Designing a nanobody against the repressor AllR

How does a protein grip a surface crowded with negative charge? This site on AllR, an HTH-type transcriptional repressor from Pseudomonadota, is largely helical and mixes acidic side chains with leucines. Carboxylates need polar partners to replace the water they shed, while leucines prefer nonpolar company.

The target: MQGDKKSNSPDSKLAKAVKESKAPAISRAAAILRLLGKSDAPLPLQSIARTLDLVPSTCLYVLRALVAEELVAFDADTKRYSLEAGVLSLARNWLRRDQFNDVAQPILDRLSRTYDVTTLGVNMLGLDHMIVVAAAQSNNNFHLSAQIGSRFPALISATGRCIAAFGEYSLDDLQQRFETLRWDEPPTFEQWLEQVEQAKVNGYAIDEGNYISGVTVLSAPVWKTPTKLSHALVAVGLSSAIRRTDVEELKKALVSSAKALTNQLCGKE

The starting nanobody: QVQLQESGGGLVQAGGSLRLSCAVSGITVEVANAYWYRQAPGKQRELVAIIFATGRIQYADSAKGRFTISRDNTKNTVYLQMDNLKPEDTAVYYCNANINNRSYWGQGTQVTVSS

Here is the predicted structure of the unmutated complex.
């Protein structure tokens, strides 16, 4: 079908990481789990092995170990593999220790109801990725595919400008990663840096159709510790719908909510 | 009409210094982000230094400790002071200014560092 994305696709990057690993069995297991986690449907052995550039017997050996660990489910009738509920067991302690979800959810719910937008809480994994860890969907007909567990490049959209503005990263690191991003309406690096600098002044970042044409995203930073940016609050919707709201009040509410969250997470009274 | 004009390039011995100037007309440099780029033969253009409208400054790793960006708002001019020059610094140096999502480029000035 399409071969033009084969060498630089997310799946191709997983296969490359496995080949370069000093602990290949662990890297193969992780790659399989990530592949199954983003798949819309259960996958057969041959598809998994081909995607990750693994010998089928090696792939099967790792899959059987993952099934024994209750991280992967095997359907004997269809001969297909999917994630098993055991992955929730792994996530439970992380979620319990991360106070962000408990504190953020009521704020996300209120912002979503008040401004009729979808709101997200995201956790940052340095300059590599961000993961949605909390969400409140708007009541309008616009629904994002982004949901809890969704994983995005760290520097994409409005949240990426927020990370660049309020994180302490070198210019070289930012440029290197910026050059790998895919946008519907891409800014130049200079335009992006201007928007990053504006975010420092405003306390929030905005993406108006760059990442997804016709979609507006707002993001404000949240610190879990005084020194390291850890999370963000995100508001998102169709640009036409956002323009019909009181967007200036939404911006202010997002910033004040992010500050309130930071105060709660850092233990400020 | 916006114009950026670089000057101050030339031939210099390794270990020497040069000061590049970027005279700006048509926009006010104080409210723009200003950049110095360089491009060596056969290589891609690379960012060297930024001075933001806010006055905040950033350098590429290759420039830290040796190069200093500055501006003079009364002369509407951006500078790049380059000290302890090395043959690897040989390139055409370009000034860029960015304001209101518009980007403006100079024509470039050649810097050649001999060993």
């Amino acid at each position: 079908m399409q071969g033009d994305k084969k060498s630089n696709s997310p799946d191709s990057k997983l296969a490359k990481a496995v080949k370069e690993s000093k602990a290949p069995a662990i890297s193969r297991a992780a790659a399989i789990l990530r592949l199954l986690g983003k798949s819309d449907a259960p996958l057969p052995l041959q598809s998994i092995a081909r995607t990750l550039d693994l010998v089928p017997s090696t792939c099967l050996y790792v899959l059987r170990a993952l099934v024994a660990e209750e991280l992967v489910a095997f359907d004997a009738d269809t001969k297909r593999y999917s994630l098993e509920a055991g992955v929730l067991s792994l996530a439970r302690n992380w979620l319990r220790r991360d106070q962000f979800n408990d504190v953020a959810q009521p704020i996300l719910d209120r912002l979503s109801r008040t401004y009729d937008v979808t709101t997200l809480g995201v956790n940052m994994l340095g300059l590599d990725h961000m993961i949605v860890v909390a969400a409140a969907q708007s009541n309008n007909n616009f629904h994002l595919s982004a949901q809890i567990g969704s994983r995005f490049p760290a520097l994409i959209s409005a949240t990426g400008r927020c990370i660049a503005a309020f994180g302490e990263y070198s210019l070289d690191d930012l440029q290197q990663r910026f050059e790998t991003l895919r946008w519907d309406e891409p800014p130049t690096f200079e335009q992006w840096l201007e928007q990053v600098e504006q975010a420092k002044v405003n306390g929030y970042a905005i993406d108006e159709g760059n990442y997804i044409s016709g979609v507006t995203v707002l993001s404000a930073p949240v610190w879990k510790t005084p020194t390291k940016l850890s999370h963000a609050l995100v508001a998102v919707g169709l640009s036409s719908a956002i323009r019909r709201t009181d967007v200036e009040e939404l911006k202010k509410a997002l910033v004040s909510s992010a500050k309130a969250l930071t105060n709660q997470l850092c233990g400020k009274e | 009409q916006v114009q950026l004009q670089e000057s101050g390039g030339g031939l210099v011995q390794a270990g020497g210094s040069l000061r590049l100037s970027c005279a700006v007309s048509g926009i006010t440099v104080e409210v723009a982000n200003a950049y110095w780029y360089r491009q060596a033969p056969g290589k891609q253009r690379e960012l060297v230094a930024i001075i933001f409208a806010t006055g905040r400054i950033q350098y590429a790793d290759s420039a830290k400790g040796r190069f200093t960006i500055s501006r003079d708002n009364t002369k509407n001019t951006v500078y790049l002071q380059m000290d302890n020059l090395k043959p690897e610094d040989t390139a055409v140096y370009y000034c860029n200014a960015n304001i209101n999502n518009r980007s403006y480029w100079g024509q470039g000035t050649q810097v050649t560092v001999s060993s």

All structures and outcomes here come from computation, and none has been checked by experiment. Residues are numbered sequentially along each chain, without an antibody numbering scheme. Each step mutates the incumbent, the best nanobody so far, and is compared with it.

We begin with isoleucine 99 to tyrosine in CDR3, where the isoleucine grazes target Glu194. Would this variant bind more weakly or more strongly? Prediction: more weakly. It has no reliable modelled placement, and the ring may fit the loop poorly.

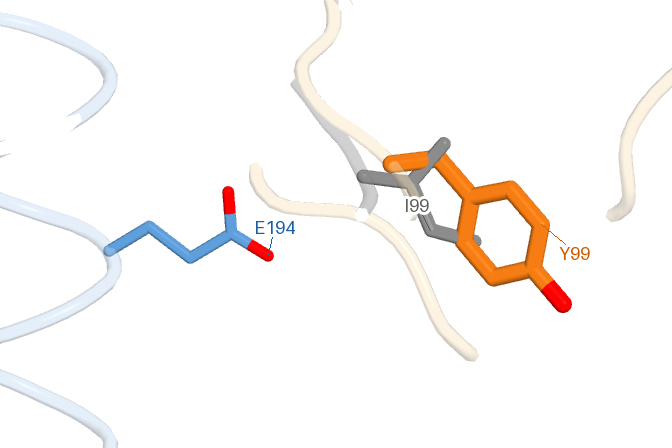
Isoleucine 99 to tyrosine, overlaid on the earlier pose near Glu194, with the old side chain gray, the new one orange and target residues blue. Dashes in these pictures mark polar contacts in a single prediction; the text goes by what most predictions agree on, which may be fewer bonds.

Next come tyrosine 35 to isoleucine in CDR1 and asparagine 98 to histidine in CDR3. The tyrosine rests against target Glu190; the asparagine hydrogen-bonds to that residue's backbone and to Glu194. Is there any binding benefit? Prediction: yes, and this becomes the incumbent. His98 keeps a bond to target Glu194 and lies against it, Glu190 and Gln191, while Ile35 only brushes Glu190. Binder Asn101 gains a bond to target Gln191, and binder Ile50 eases off target Leu171. Histidine's broad polar ring may suit this acidic patch, but neither mutation can be credited alone.

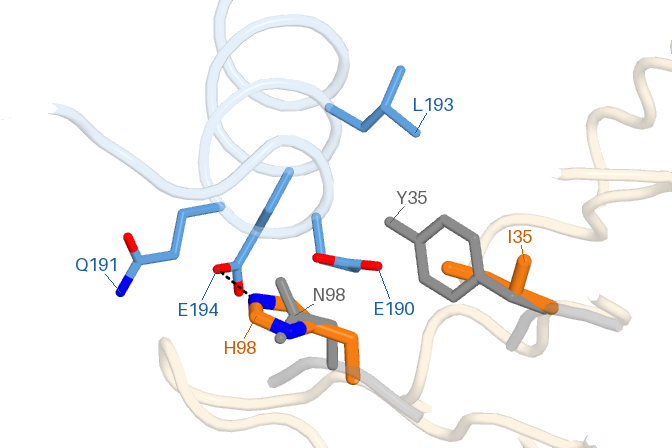
Tyrosine 35 to isoleucine and asparagine 98 to histidine, with target Glu190, Gln191, Leu193 and Glu194.

Serine 103 to lysine changes a CDR3 residue that skims target Glu190. True or false: this favors binding? Prediction: false; it strongly disfavors binding. No credible complex emerges, so a nearby glutamate evidently does not guarantee that lysine helps.

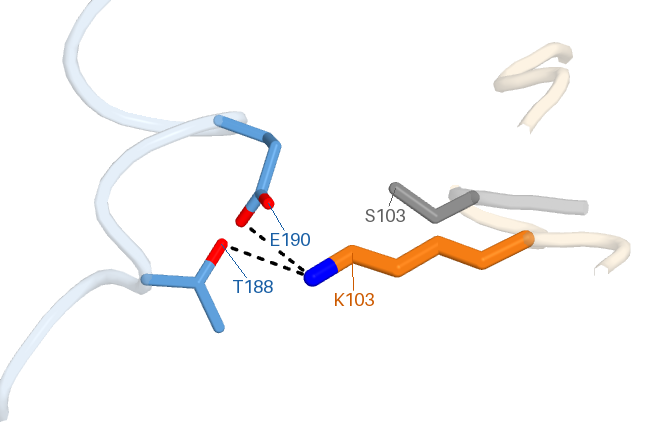
Serine 103 to lysine, with target Thr188 and Glu190.

Now take phenylalanine 52 to methionine in CDR2 and asparagine 96 to lysine in CDR3. The ring leans on target Glu197, and the asparagine lightly touches Glu190. Weaker or stronger? Prediction: much weaker, with no dependable pose. Losing a rigid ring or crowding in a long lysine could each be responsible.

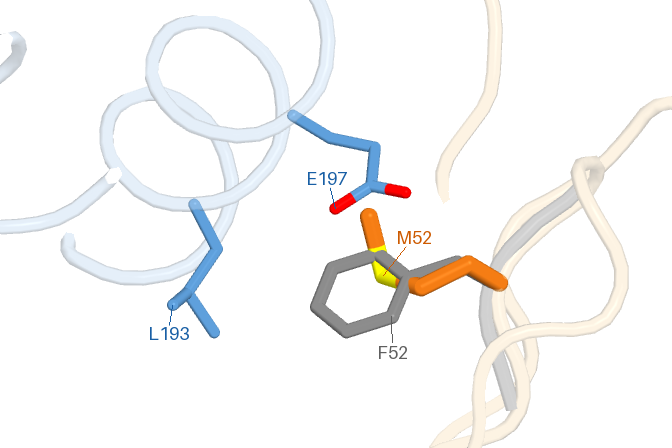
Phenylalanine 52 to methionine, overlaid on the earlier pose beside target Leu193 and Glu197.

The following step pairs glutamine 58 to tyrosine in CDR2 with asparagine 101 to tyrosine in CDR3. The glutamine contacts target Leu171; the asparagine bonds to Gln191 and, through its backbone, Glu194. Does binding benefit? Prediction: no, the pair is a serious liability. The nanobody finds no convincing position, perhaps because one or both rings are too bulky.

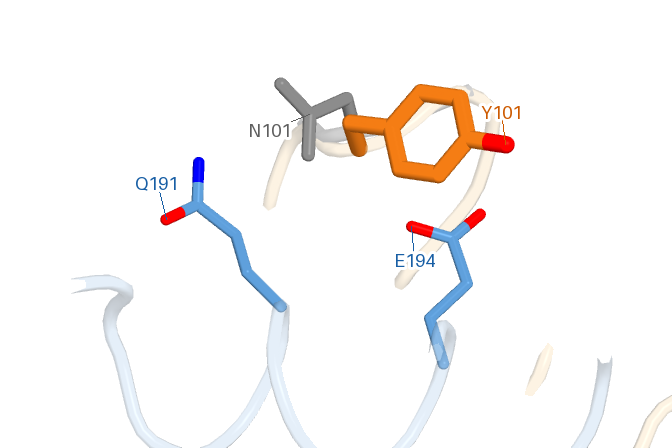
Asparagine 101 to tyrosine, overlaid on the earlier pose beside target Gln191 and Glu194.

Consider arginine 56 to serine in CDR2. The arginine forms a salt bridge with target Glu197 and lies against Lys200, despite their like charges. True or false: the swap favors binding? Prediction: false; binding suffers greatly. The pose becomes uncertain, suggesting that the bridge and the arginine's reach outweigh any repulsion.

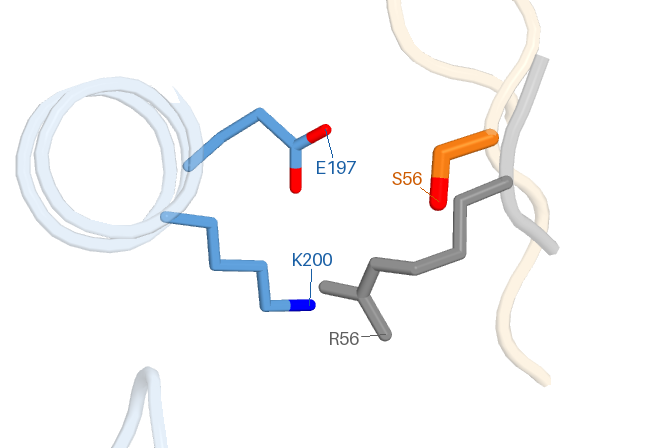
Arginine 56 to serine, with target Glu197 and Lys200.

Next are asparagine 33 to tyrosine in CDR1 and threonine 54 to methionine in CDR2. The asparagine grazes target Glu194, and the threonine touches and hydrogen-bonds to Glu197. Would binding weaken or strengthen? Prediction: it weakens sharply, leaving no trustworthy pose. Both mutations add bulk and one removes a hydroxyl, so the cause is unresolved.

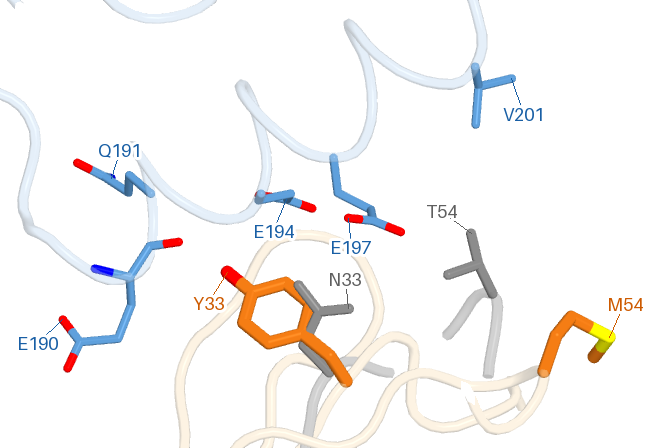
Asparagine 33 to tyrosine and threonine 54 to methionine, overlaid on the earlier pose near target Glu190, Glu194 and Glu197.

Asparagine 101 to aspartate alters the residue that bonds to target Gln191 and Glu194. Is anything gained? Prediction: no, it is a liability. Asp101 still bonds to Gln191 but puts negative charge near Glu194, and the backbone bonds from binder positions 100 and 101 to that glutamate disappear. Repulsion probably unsettles the loop.

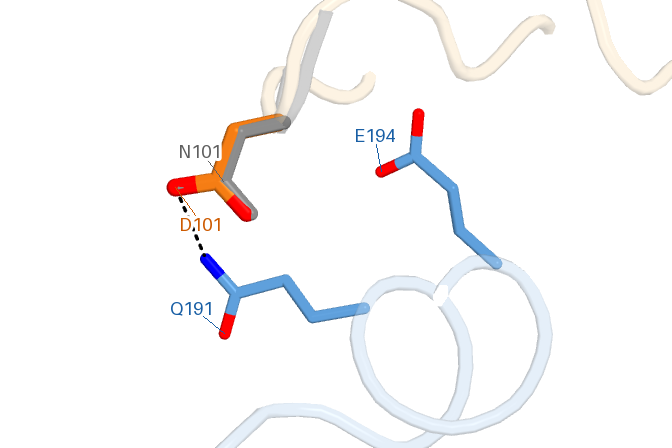
Asparagine 101 to aspartate, with target Gln191 and Glu194.

Isoleucine 50 to aspartate changes a CDR2 residue in light contact with target Leu171 and Leu193. True or false: binding is favored? Prediction: false, by a wide margin. No reliable complex forms, plausibly because these leucines want a nonpolar neighbor.

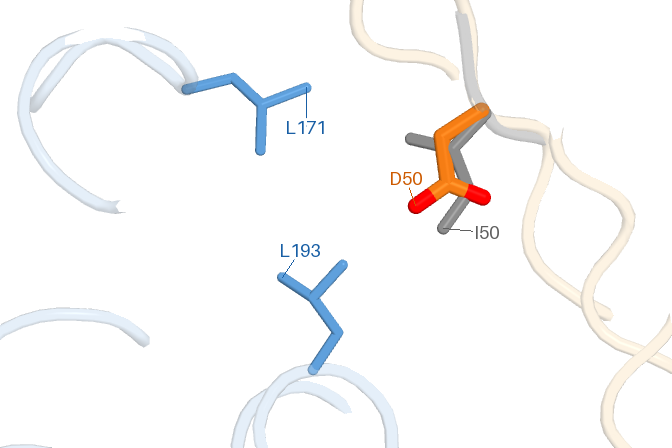
Isoleucine 50 to aspartate, overlaid on the earlier pose beside target Leu171 and Leu193.

Isoleucine 99 to leucine revisits the residue skimming target Glu194. Weaker or stronger? Prediction: weaker. Leucine touches just as lightly, but binder Asn100 loses its backbone bond to Glu194. Since tyrosine also fares worse, isoleucine's branching near the backbone may help shape the loop.

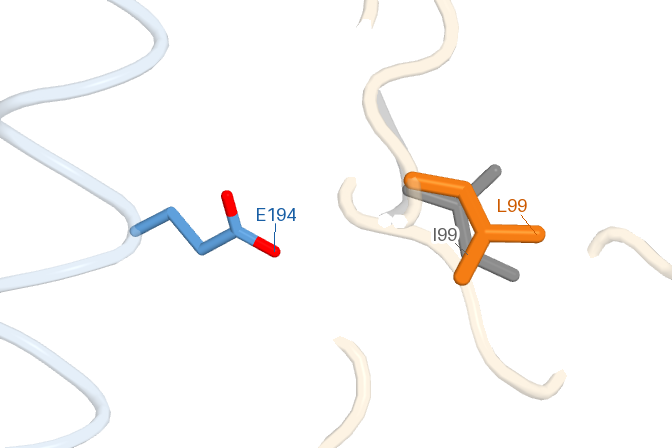
Isoleucine 99 to leucine, with target Glu194.

Now combine arginine 56 to asparagine with asparagine 100 to leucine in CDR3. The arginine meets target Glu197 and Lys200, and the asparagine's backbone bonds to Glu194. Any benefit to binding? Prediction: none; the cost is large and the pose doubtful. As with serine, the lost salt bridge is a likely cause, though leucine may contribute.

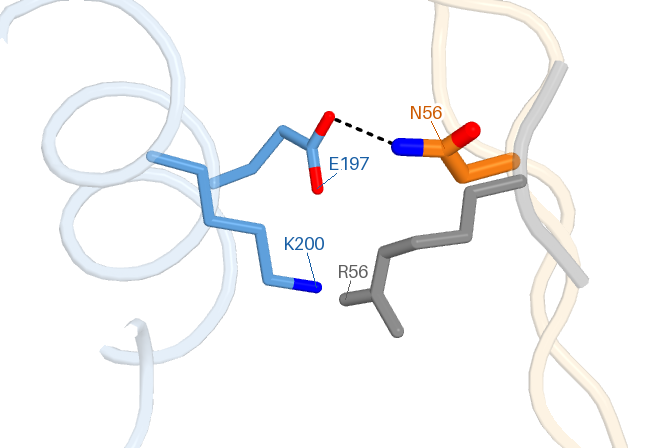
Arginine 56 to asparagine, with target Glu197 and Lys200.

Isoleucine 50 to serine comes with histidine 98 to asparagine. The isoleucine brushes target Leu171 and Leu193; the histidine covers Glu190 and Gln191 and bonds to Glu194. True or false: the pair favors binding? Prediction: false; it is heavily disfavored, with no settled placement. Both side chains shrink, and either loss of surface could matter.

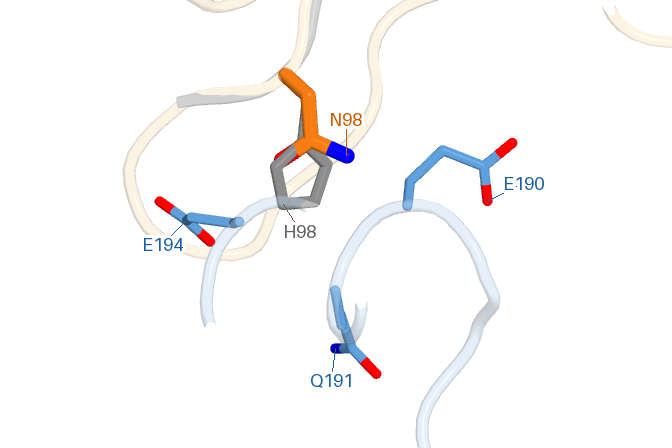
Histidine 98 to asparagine, overlaid on the earlier pose beside target Glu190, Gln191 and Glu194.

Isoleucine 35 to phenylalanine replaces a residue that scarcely reaches target Glu190. Would it bind more weakly or more strongly? Prediction: more strongly, making it the incumbent. Phe35 presses against target Glu190 and Leu193, and binder Ile50 returns to target Leu171, although binder Thr54 loses its bond and contact with Glu197. The ring probably fills nonpolar space that isoleucine leaves open.

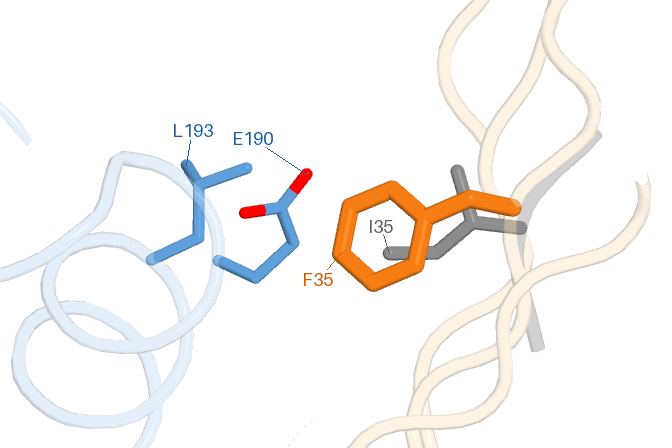
Isoleucine 35 to phenylalanine, with target Glu190 and Leu193.

Glutamine 58 to methionine changes a residue resting on target Leu171. Does binding benefit? Prediction: yes, and the mutation is carried forward. Met58 spreads across target Ser170, Leu171 and Leu174, and binder Thr54 regains its bond to Glu197. A flexible nonpolar chain seems to suit these leucines better than an amide does.

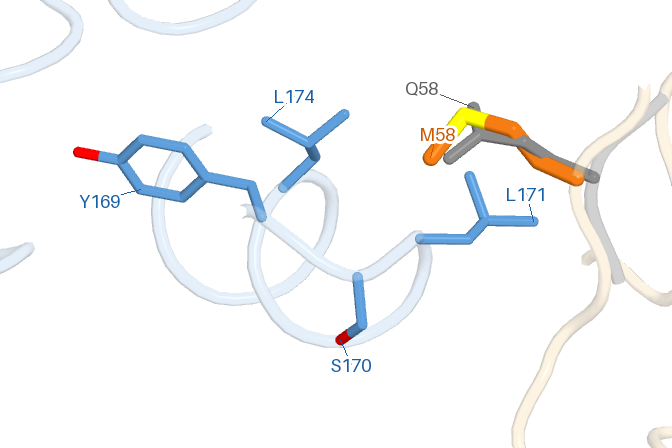
Glutamine 58 to methionine, with target Tyr169, Ser170, Leu171 and Leu174.

Take threonine 54 to valine together with serine 103 to aspartate. The threonine bonds to target Glu197, and the serine grazes Glu190. True or false: these favor binding? Prediction: false; they strongly disfavor it and yield no dependable pose. Valine cannot make the bond, and position 103 may prefer to stay uncharged, but the effects cannot be separated.

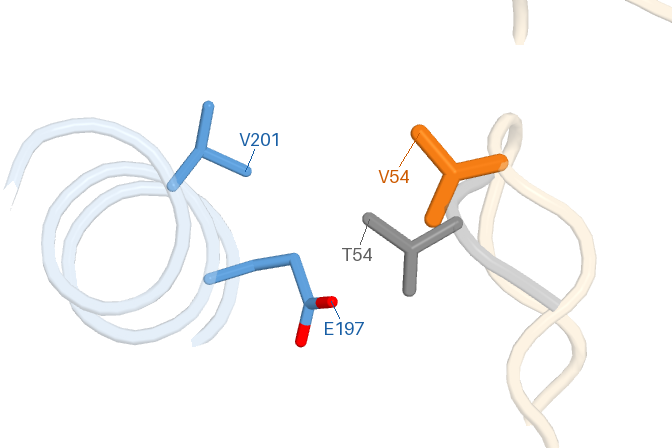
Threonine 54 to valine, with target Glu197 and Val201.

Isoleucine 50 to serine now accompanies asparagine 100 to alanine. The isoleucine sits against target Leu171, and the asparagine's backbone bonds to Glu194. Weaker or stronger? Prediction: far weaker, without a credible complex. Alanine retains the backbone group, so suspicion falls on position 50, where every polar replacement accompanies a large loss.

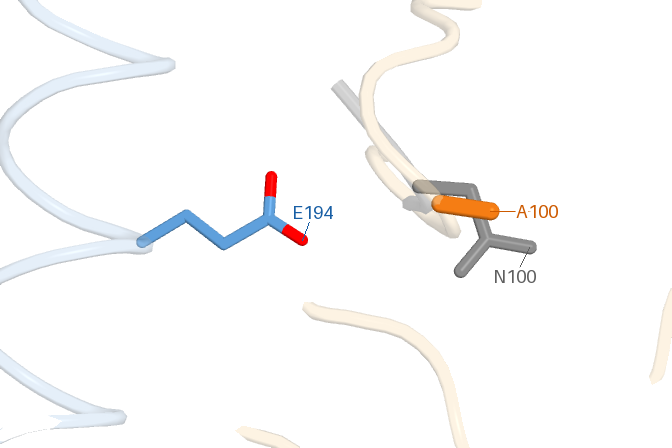
Asparagine 100 to alanine, with target Glu194.

Asparagine 33 to histidine is paired with asparagine 100 to arginine. The first asparagine skims target Glu194, and the second bonds to it through the backbone. Is there a binding benefit? Prediction: no benefit and no harm, so the incumbent stays. His33 makes fuller contact with Glu194, while Arg100 keeps the backbone bond without forming a salt bridge, which may explain why the added charge earns nothing evident.

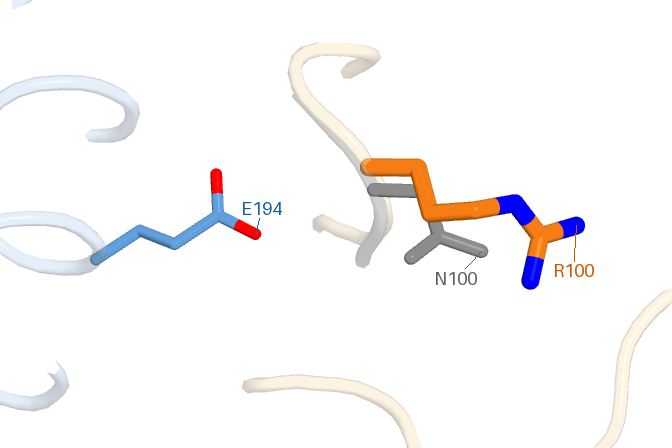
Asparagine 100 to arginine, with target Glu194.

The best design overall carries tyrosine 35 to phenylalanine, glutamine 58 to methionine and asparagine 98 to histidine. It is predicted to bind far better than the start, with moderate confidence in the modelled interface.

Its sequence: QVQLQESGGGLVQAGGSLRLSCAVSGITVEVANAFWYRQAPGKQRELVAIIFATGRIMYADSAKGRFTISRDNTKNTVYLQMDNLKPEDTAVYYCNAHINNRSYWGQGTQVTVSS

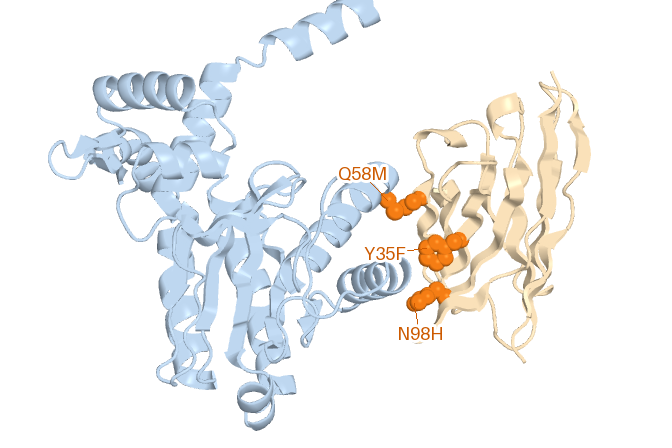
The final complex, with the target pale blue, the nanobody pale orange and side chains that differ from the start as orange spheres.

The predictions favor nonpolar cover for target Leu171, Leu174 and Leu193: on the binder, an aromatic ring at 35, isoleucine at 50 and flexible methionine at 58, with Phe52 alongside. They favor polar partners for the rest, with binder Arg56 and Thr54 meeting target Glu197, and binder His98, Asn101 and the CDR3 backbone holding target Glu194 and Gln191. Binder framework residues Tyr37, Leu47 and Asp61 also contact the target, but are never varied.

The same predictions argue against shortening binder Arg56, making position 50 polar, replacing Ile99 or placing a carboxylate at 101. Extra positive charge brings no predicted gain in these steps, even on so acidic a surface, whereas closer nonpolar fit around the existing polar contacts does.